An isoleucine on a β-strand lies at the heart of this site on a PilZ domain-containing protein from Nitrospirota, with charged residues and serine-bearing loops around it. The binder is an 86-residue helical minibinder.

Target sequence: MAQFPHTRAYKRFSFHAPLIIGGESHVCEGRLLNLSMDGCSILCDGELALGSRVRVNLLLPDQASSLPIELGRVIWVLGHECGVEFIQLPLHARLRLNRTLRGALIQFLNSRRSRELPEHTVSGL

Starting binder: SEEEEKEEETYRASKKKFGGSVEIARKYAAFLTEFIESVLESGEELSIASMKSAIRHARVLERMTGGNPKLEKARKKMEKKLKKAQ

The predicted pose of the binder on its target:
């Protein structure tokens, strides 16, 4: 479901993956914390200015190549954590992002099913 | 030189950050290679300062890993792009 609740334009899923971010004055590395169709939250060692423009490459799990966000904007900063809004990505990257998030949604729904049937679990491990 | 000093500073910071792990350095070298290639393919430019930063990080990762042919090739392409932008 790529729906906007608030709440939000799109559901955010927890992802932990390396990334490289190129800011306006330097390039640094970081870690992805969560991801949606329109943005992500990251941990970054370098200082990123609120409102600044960035380029981000995400190395998502089980993918052979990184996913390029050609243009993003830092929309909030809290210590070493920041939020990035995606402004521009090529069509192929947008399609890959969509597939990735649909997979995450399916896994999320499947894990809820397992939790809802604890007495029938044969794996409960 | 000033460039040498910046590179040594970056080397020390990266080594501390990776805990001296060559394996982690190799993963980031491959990742930085893809980042540089994506910049070169998109036609959209990094700032001059960010291109210099990417080149410096590439040199550092090449040193930490004992050489990385793909990263070296990407770095040299970015160096050519930097010269044209200056």
């Amino acid at each position: 479901m790529a729906q906007f609740p608030h709440t939000r334009a799109y559901k955010r899923f927890s992802f932990h993956a390396p990334l490289i971010i190129g800011g306006e004055s330097h390039v640094c590395e970081g870690r992805l914390l969560n991801l949606s169709m329109d943005g992500c939250s990251i941990l970054c060692d370098g200082e990123l200015a609120l409102g600044s423009r960035v380029r981000v490459n995400l190395l998502l799990p089980d993918q052979a190549s990184s996913l390029p966000i050609e243009l993003g904007r830092v929309i909030w900063v809290l210590g070493h954590e920041c939020g990035v809004e995606f402004i521009q990505l090529p069509l192929h990257a947008r399609l890959r992002l969509n597939r990735t998030l649909r997979g995450a949604l399916i896994q999320f729904l499947n894990s809820r099913r397992s939790r809802e049937l604890p007495e029938h679990t044969v794996s409960g491990l | 030189s000033e460039e040498e000093e910046k590179e040594e500073e970056t080397y020390r910071a990266s080594k501390k950050k990776f805990g001296g792990s060559v394996e982690i350095a190799r993963k980031y070298a491959a990742f930085l290679t893809e980042f540089i290639e994506s910049v070169l393919e998109s036609g959209e430019e990094l700032s001059i300062a960010s291109m210099k930063s990417a080149i410096r990080h590439a040199r550092v990762l090449e040193r930490m890993t004992g050489g990385n042919p793909k990263l070296e090739k990407a770095r040299k392409k970015m160096e050519k792009k930097l010269k044209k932008a200056q």

All structures and outcomes here are computed, and none has been checked by experiment. Each trial edits the binder serving as the template, meaning the best design so far, which is kept until a variant outranks it.

## Trial 1

K17Y replaces a helix 1 lysine that forms salt bridges with target Glu29 and Asp45, and A54Y enlarges a helix 3 alanine that grazes target Val27. Predicted target engagement is reduced relative to the template. The variant has no reliable pose, so lost charge pairing and added bulk are only possible causes.

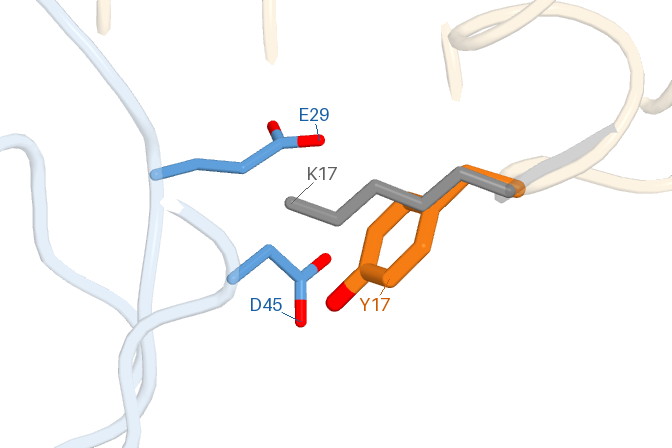
K17Y overlaid on the template pose near target Glu29 and Asp45, with the old side chain gray, the new one orange and target residues blue. Dashes in these pictures mark polar contacts in a single prediction; the text counts only contacts that most of the models share.

## Trial 2

In binder helix 2, Tyr28 rests against target Glu29 and Leu32 against the central isoleucine, target Ile20. Consider Y28F with L32D, which greatly worsens predicted binding. No new contacts can be assigned, but a carboxylate beside a hydrophobic side chain is probably costly.

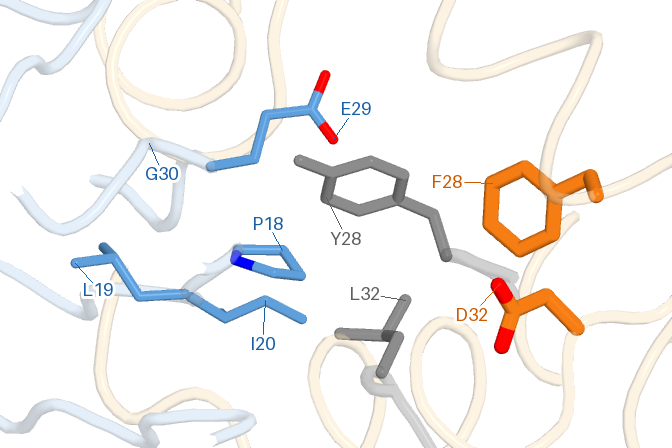
Y28F and L32D on the template pose, near target Pro18, Ile20, Glu29 and Gly30.

## Trial 3

F18N and V39Q alter residues that lean on target Glu29 and Arg55, respectively. The mutant is expected to bind far less avidly than the template. Its placement is uncertain. Both edits swap nonpolar surface for an amide, which may cover the carbon stems of those charged residues poorly.

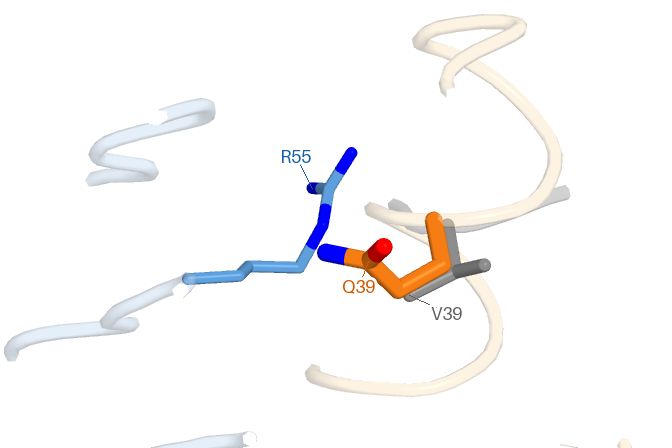
V39Q on the template pose, beside target Arg55.

## Trial 4

K17R keeps the positive charge facing target Glu29 and Asp45, while L32A trims the leucine touching target Ile20. Modelled engagement falls below the template's, and no dependable pose emerges. Since the charge survives, lost cover over Ile20 is a plausible cause, though it is not isolated.

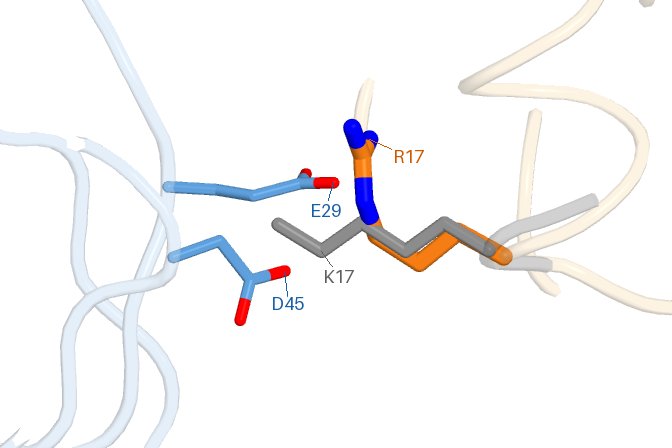
K17R on the template pose, with target Glu29 and Asp45.

## Trial 5

Binder Ser38 hydrogen-bonds to target Asn57, and binder Ser50 to the backbone of target Gly23 and His26. Consider S38W with S50H, which sharply weakens predicted binding. The new contacts are unresolved, and either ring might fit its surroundings badly.

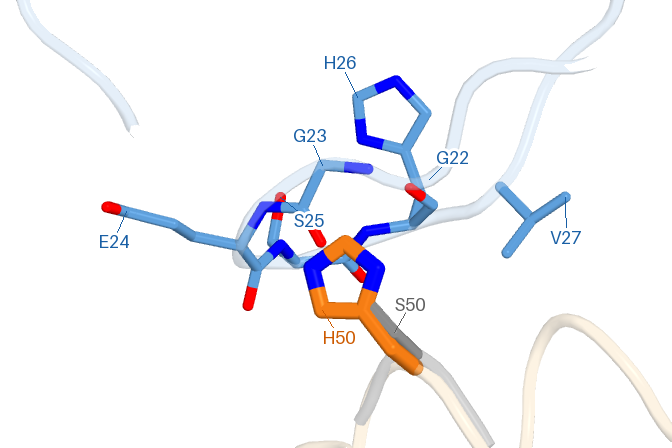
S50H on the template pose, along target Gly22 to Val27.

## Trial 6

F35Q replaces a helix 2 ring lying across target Ile20, Val27, Arg55 and Asn57. S47R replaces a loop serine bonded to the backbone of target Glu24. The mutant is predicted to bind much less avidly than the template. It finds no settled position, perhaps because polar glutamine is a poor partner for Ile20 and Val27.

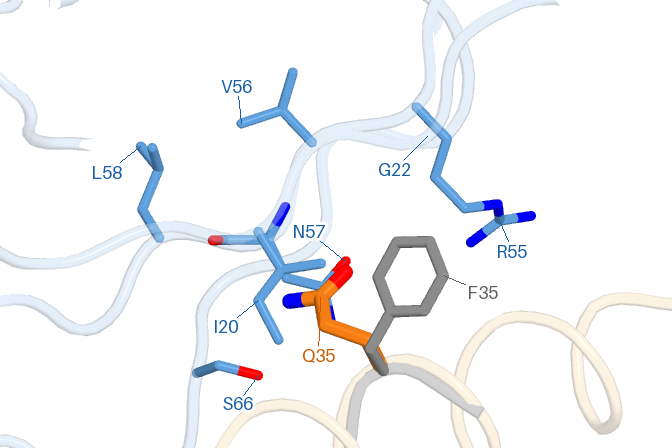
F35Q on the template pose, near target Ile20, Gly22, Arg55 and Asn57.

## Trial 7

F35S removes the same ring from target Ile20 and Val27, and S50A removes the hydroxyl facing target Gly23 and His26. Computed engagement drops steeply, leaving no trustworthy pose. Serine is probably too small and polar to cover the patch beneath Phe35, although S50A may contribute.

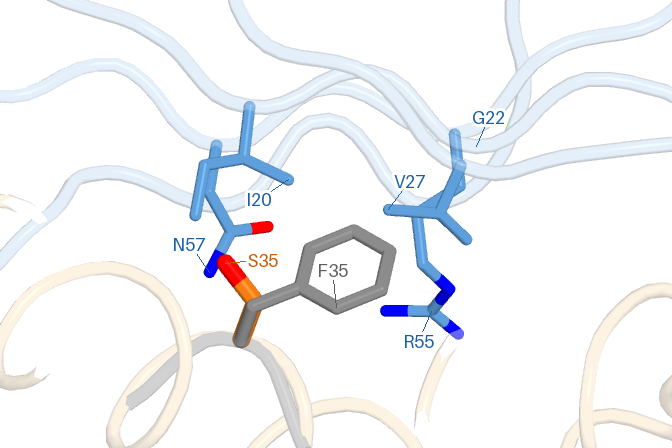
F35S on the template pose, over target Ile20, Val27, Arg55 and Asn57.

## Trial 8

Binder Phe31 spreads over target residues including Pro18, Ile20 and Leu59, while binder Glu34 touches target Ser65 and hydrogen-bonds to Ser66. Consider F31K with E34W, which worsens predicted binding. The resulting geometry is doubtful. Putting a charge on a hydrophobic patch and a bulky ring at a polar loop may mismatch both.

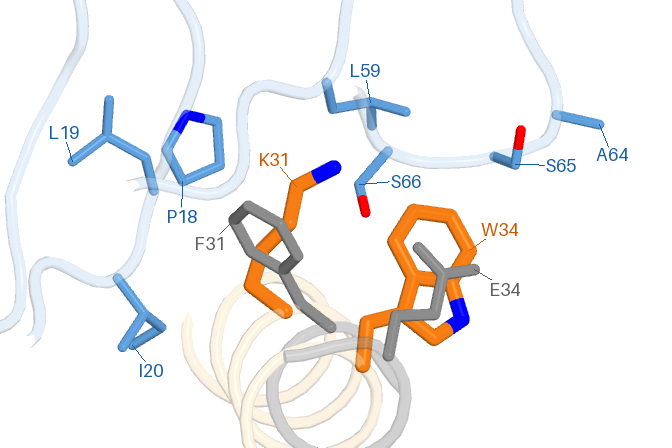
F31K and E34W with target Pro18, Ile20, Leu59, Ser65 and Ser66.

## Trial 9

E34S shortens the glutamate bonded to target Ser66, and A49K lengthens a helix 3 alanine touching target Ser25. The mutant is expected to bind less avidly than the template. Its contacts cannot be read with confidence, but serine may be too short to reach the Ser66 loop.

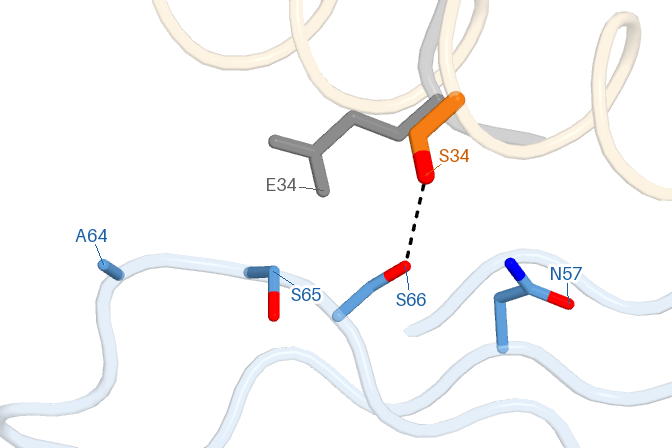
E34S with target Asn57, Ala64, Ser65 and Ser66.

## Trial 10

S50T adds a methyl to the serine bonded to target Gly23 and His26, and A54V enlarges the alanine at the edge of target Val27. Predicted engagement is greatly reduced, with no clear pose. Both new residues are β-branched, which could strain helix 3 or its fit against the target.

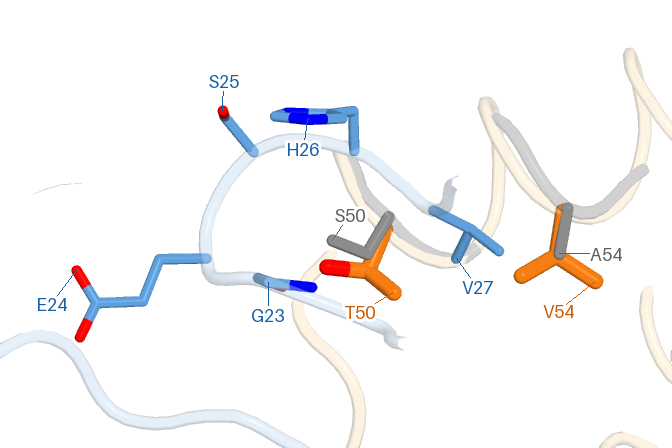
S50T and A54V on the template pose, along target Gly23 to Val27.

## Trial 11

Binder Ser50 and Ser53 both meet target His26, and Ser53 also bonds to the backbone of target Val27. Consider S50M with S53F, which makes modelled binding far worse. No firm arrangement results. Phenylalanine at 53 has no hydroxyl to offer the target backbone and may crowd it, though the methionine could also be responsible.

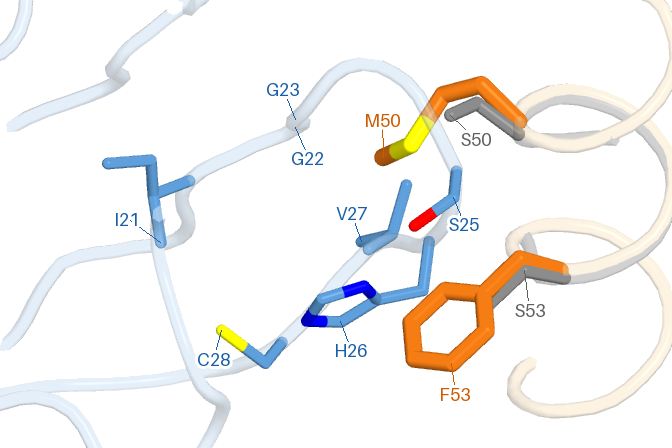
S50M and S53F on the template pose, near target Gly22, Ser25, His26 and Val27.

## Trial 12

E34Y changes the partner of target Ser66, and F35T shrinks the ring over target Ile20 and Val27. The mutant is predicted to bind far less avidly than the template. Its pose is unreliable, possibly because helix 2 gives up neighboring polar and hydrophobic contacts together.

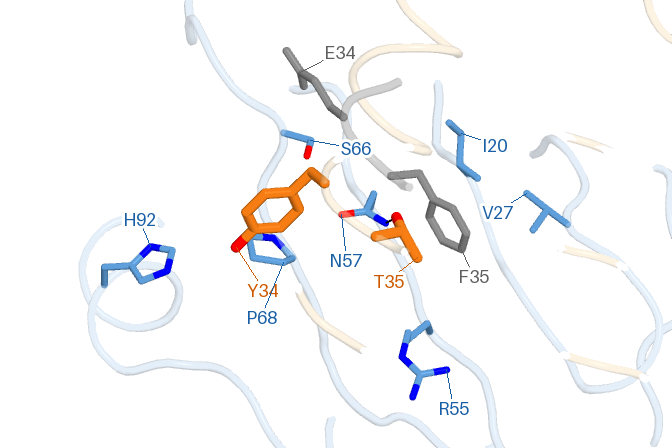
E34Y and F35T with target Ile20, Val27, Arg55, Asn57 and Ser66.

## Trial 13

F18N removes the ring against target Glu29, and F35L puts an aliphatic side chain in place of the ring over target Ile20. Computed engagement is much lower, and the new contacts are undefined. Leucine may lack the breadth of phenylalanine, but F18N also accompanies the large loss in trial 3.

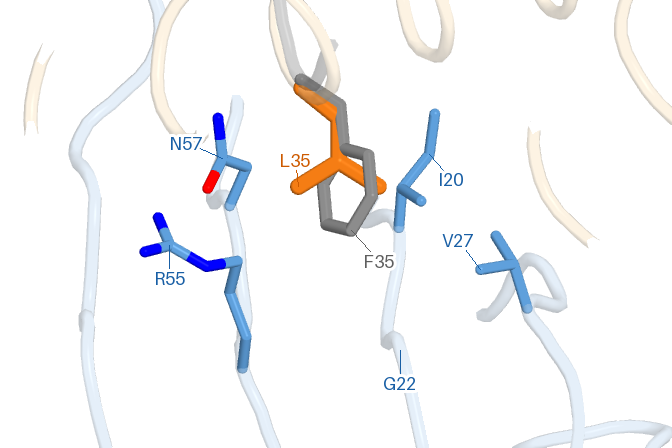
F35L on the template pose, over target Ile20, Val27, Arg55 and Asn57.

## Trial 14

Binder Phe18 contacts target Glu29, and binder Glu34 holds target Ser65 and Ser66. Consider F18L with E34H, which strongly weakens predicted binding. No convincing pose is found. Histidine may not reproduce the glutamate's hydrogen bonds, or leucine may support helix 1 less well.

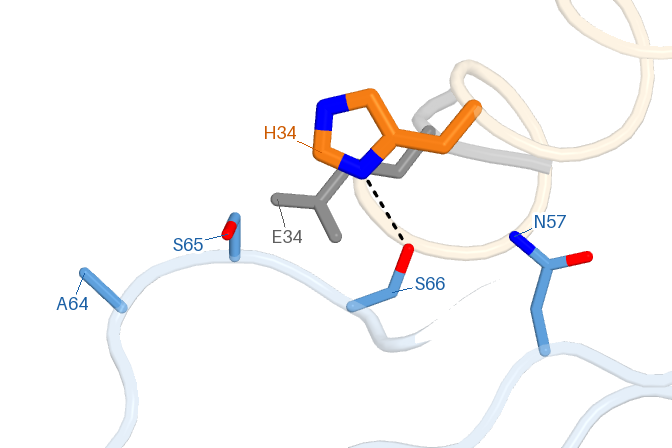
E34H with target Asn57, Ala64, Ser65 and Ser66.

## Trial 15

F35M exchanges the ring on target Ile20 and Val27 for a flexible chain, and S50N exchanges the hydroxyl at target Gly23 and His26 for an amide. The mutant is expected to bind much less avidly than the template. Its placement is unresolved, but the loss hints that hydrophobicity alone is insufficient at 35.

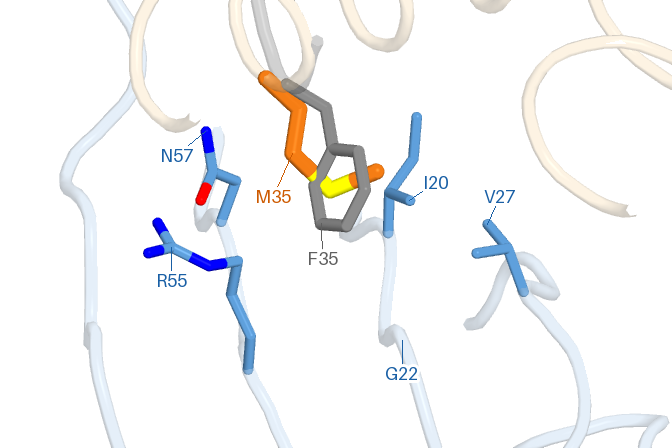
F35M on the template pose, near target Ile20, Gly22, Val27 and Arg55.

## Trial 16

F35V and S53Y alter residues that meet target Val27, the first through packing and the second through a backbone hydrogen bond. Modelled engagement falls far below the template's, without a credible pose. Valine may leave a gap while tyrosine crowds the strand.

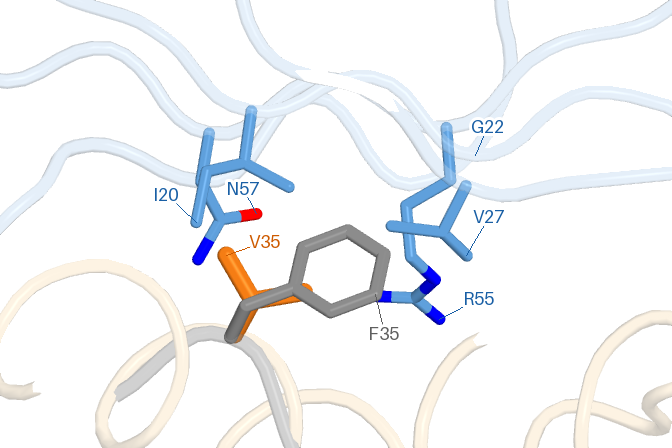
F35V on the template pose, over target Ile20, Val27, Arg55 and Asn57.

## Trial 17

Binder Lys17 pairs with target Glu29 and Asp45, and binder Ser38 bonds to target Asn57. Consider K17Y with S38D, which greatly worsens predicted binding, so the starting design remains the template. Contacts are uncertain, but both edits make the binder more negative, which may suit this partly acidic site poorly.

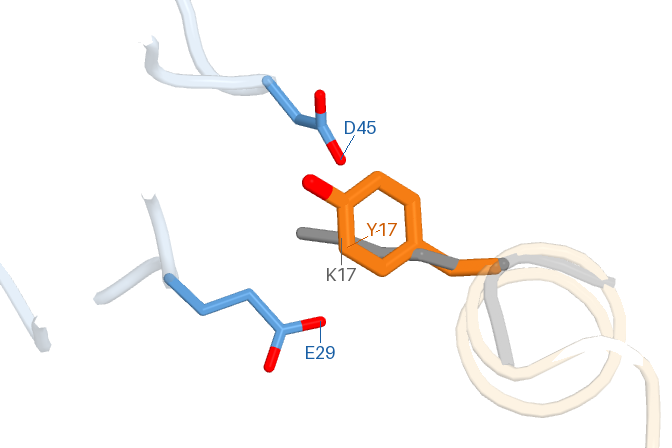
K17Y on the template pose, with target Glu29 and Asp45.

## Trial 18

S14L changes a helix 1 serine with no lasting target contact, and S50F changes the serine bonded to the backbone of target Gly23 and His26. The mutant is predicted to bind far more avidly than the template, and both edits are carried forward.

Leu14 now lies against target Glu29, and Phe50 covers target Gly22, Ser25 and Val27. Glycine leaves backbone exposed for a flat ring to rest on, so the added packing plausibly outweighs the lost hydrogen bonds, though neither edit is tested alone.

Elsewhere, binder Lys17 trades its salt bridge with target Glu29 for a bond to that residue's backbone. Binder Tyr28 gains a bond to the backbone of target Gly30, and binder Glu44 a salt bridge with target Arg55. Binder Phe31 loses touch with target Leu19 and Asn57.

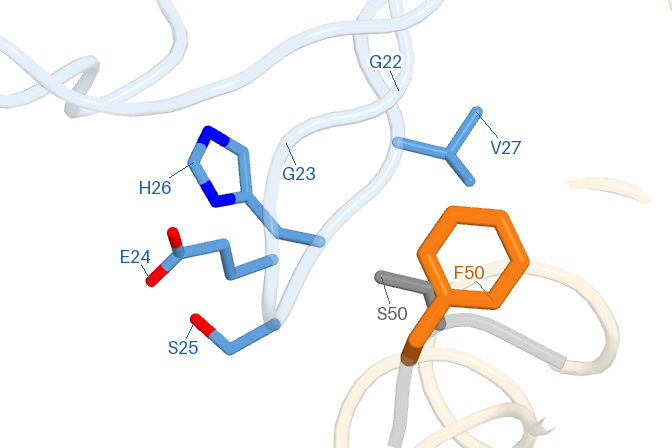
S50F with target Gly22, Gly23, Glu24, Ser25, His26 and Val27.

## Trial 19

On the new template, F31I replaces the ring over target Pro18, Ile20 and Leu59, and A49K replaces the alanine against target Ser25. Predicted engagement is greatly improved, and both edits are kept.

Ile31 retains the ring's partners and adds target Asn57, while Lys49 still meets target Ser25. Binder Phe35 now reaches target Ile21, binder Phe50 reaches target Glu24, and binder Glu34 settles against target Ser65 as in the starting design. The compact isoleucine may let helix 2 seat more closely. A49K also appears in the losing pair of trial 9, but with another partner and template, so the credit cannot be divided.

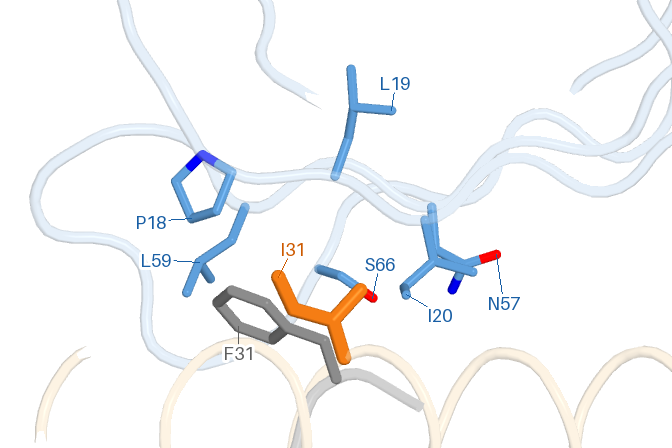
F31I with target Pro18, Ile20, Asn57 and Leu59.

## What the target wants

The best design overall is that of trial 19, carrying S14L, F31I, A49K and S50F. It ranks far above the start, and its interface is predicted with confidence.

Final binder: SEEEEKEEETYRALKKKFGGSVEIARKYAAILTEFIESVLESGEELSIKFMKSAIRHARVLERMTGGNPKLEKARKKMEKKLKKAQ

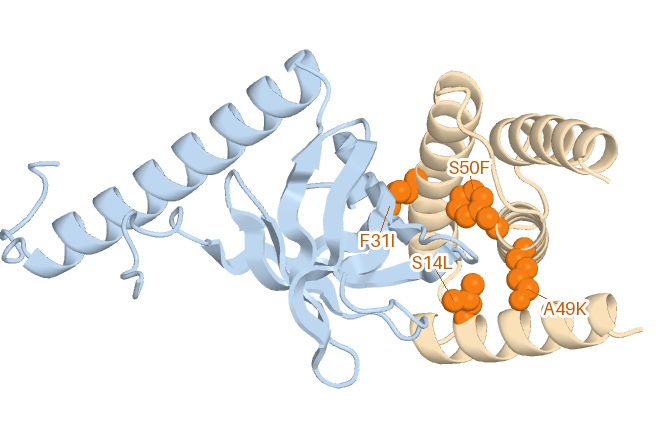
The final complex, with the target pale blue, the binder pale orange and the side chains from S14L, F31I, A49K and S50F as orange spheres.

The predictions favor a hydrophobic face on helix 2, with binder Tyr28, Ile31, Leu32 and Phe35 gathered around target Ile20. Position 31 does well with a compact aliphatic side chain. Position 35 appears to need its ring, since every variant replacing it ranks far lower, even with leucine or methionine. On either side, the favored design sets Phe50 over target Gly22 and Val27, and Leu14 against target Glu29.

Around this core, the predictions favor matched polar partners: binder Lys17 with target Asp45, and binder Ser38 and Glu44 with target Arg55. Binder Glu34 bonds to target Ser66, while the small hydroxyl residues Ser47 and Ser53 bond to the target backbone at Glu24 and Val27. Lysine is accommodated at binder position 49.

The predictions disfavor charged or small polar residues at binder positions 31, 32 and 35, replacement of Phe18 or Glu34, and extra bulk at 53 or 54. Size alone does not seem enough at 50, where the histidine and methionine variants rank far lower. Every trial pairs two edits, so each of these single-position preferences remains an inference.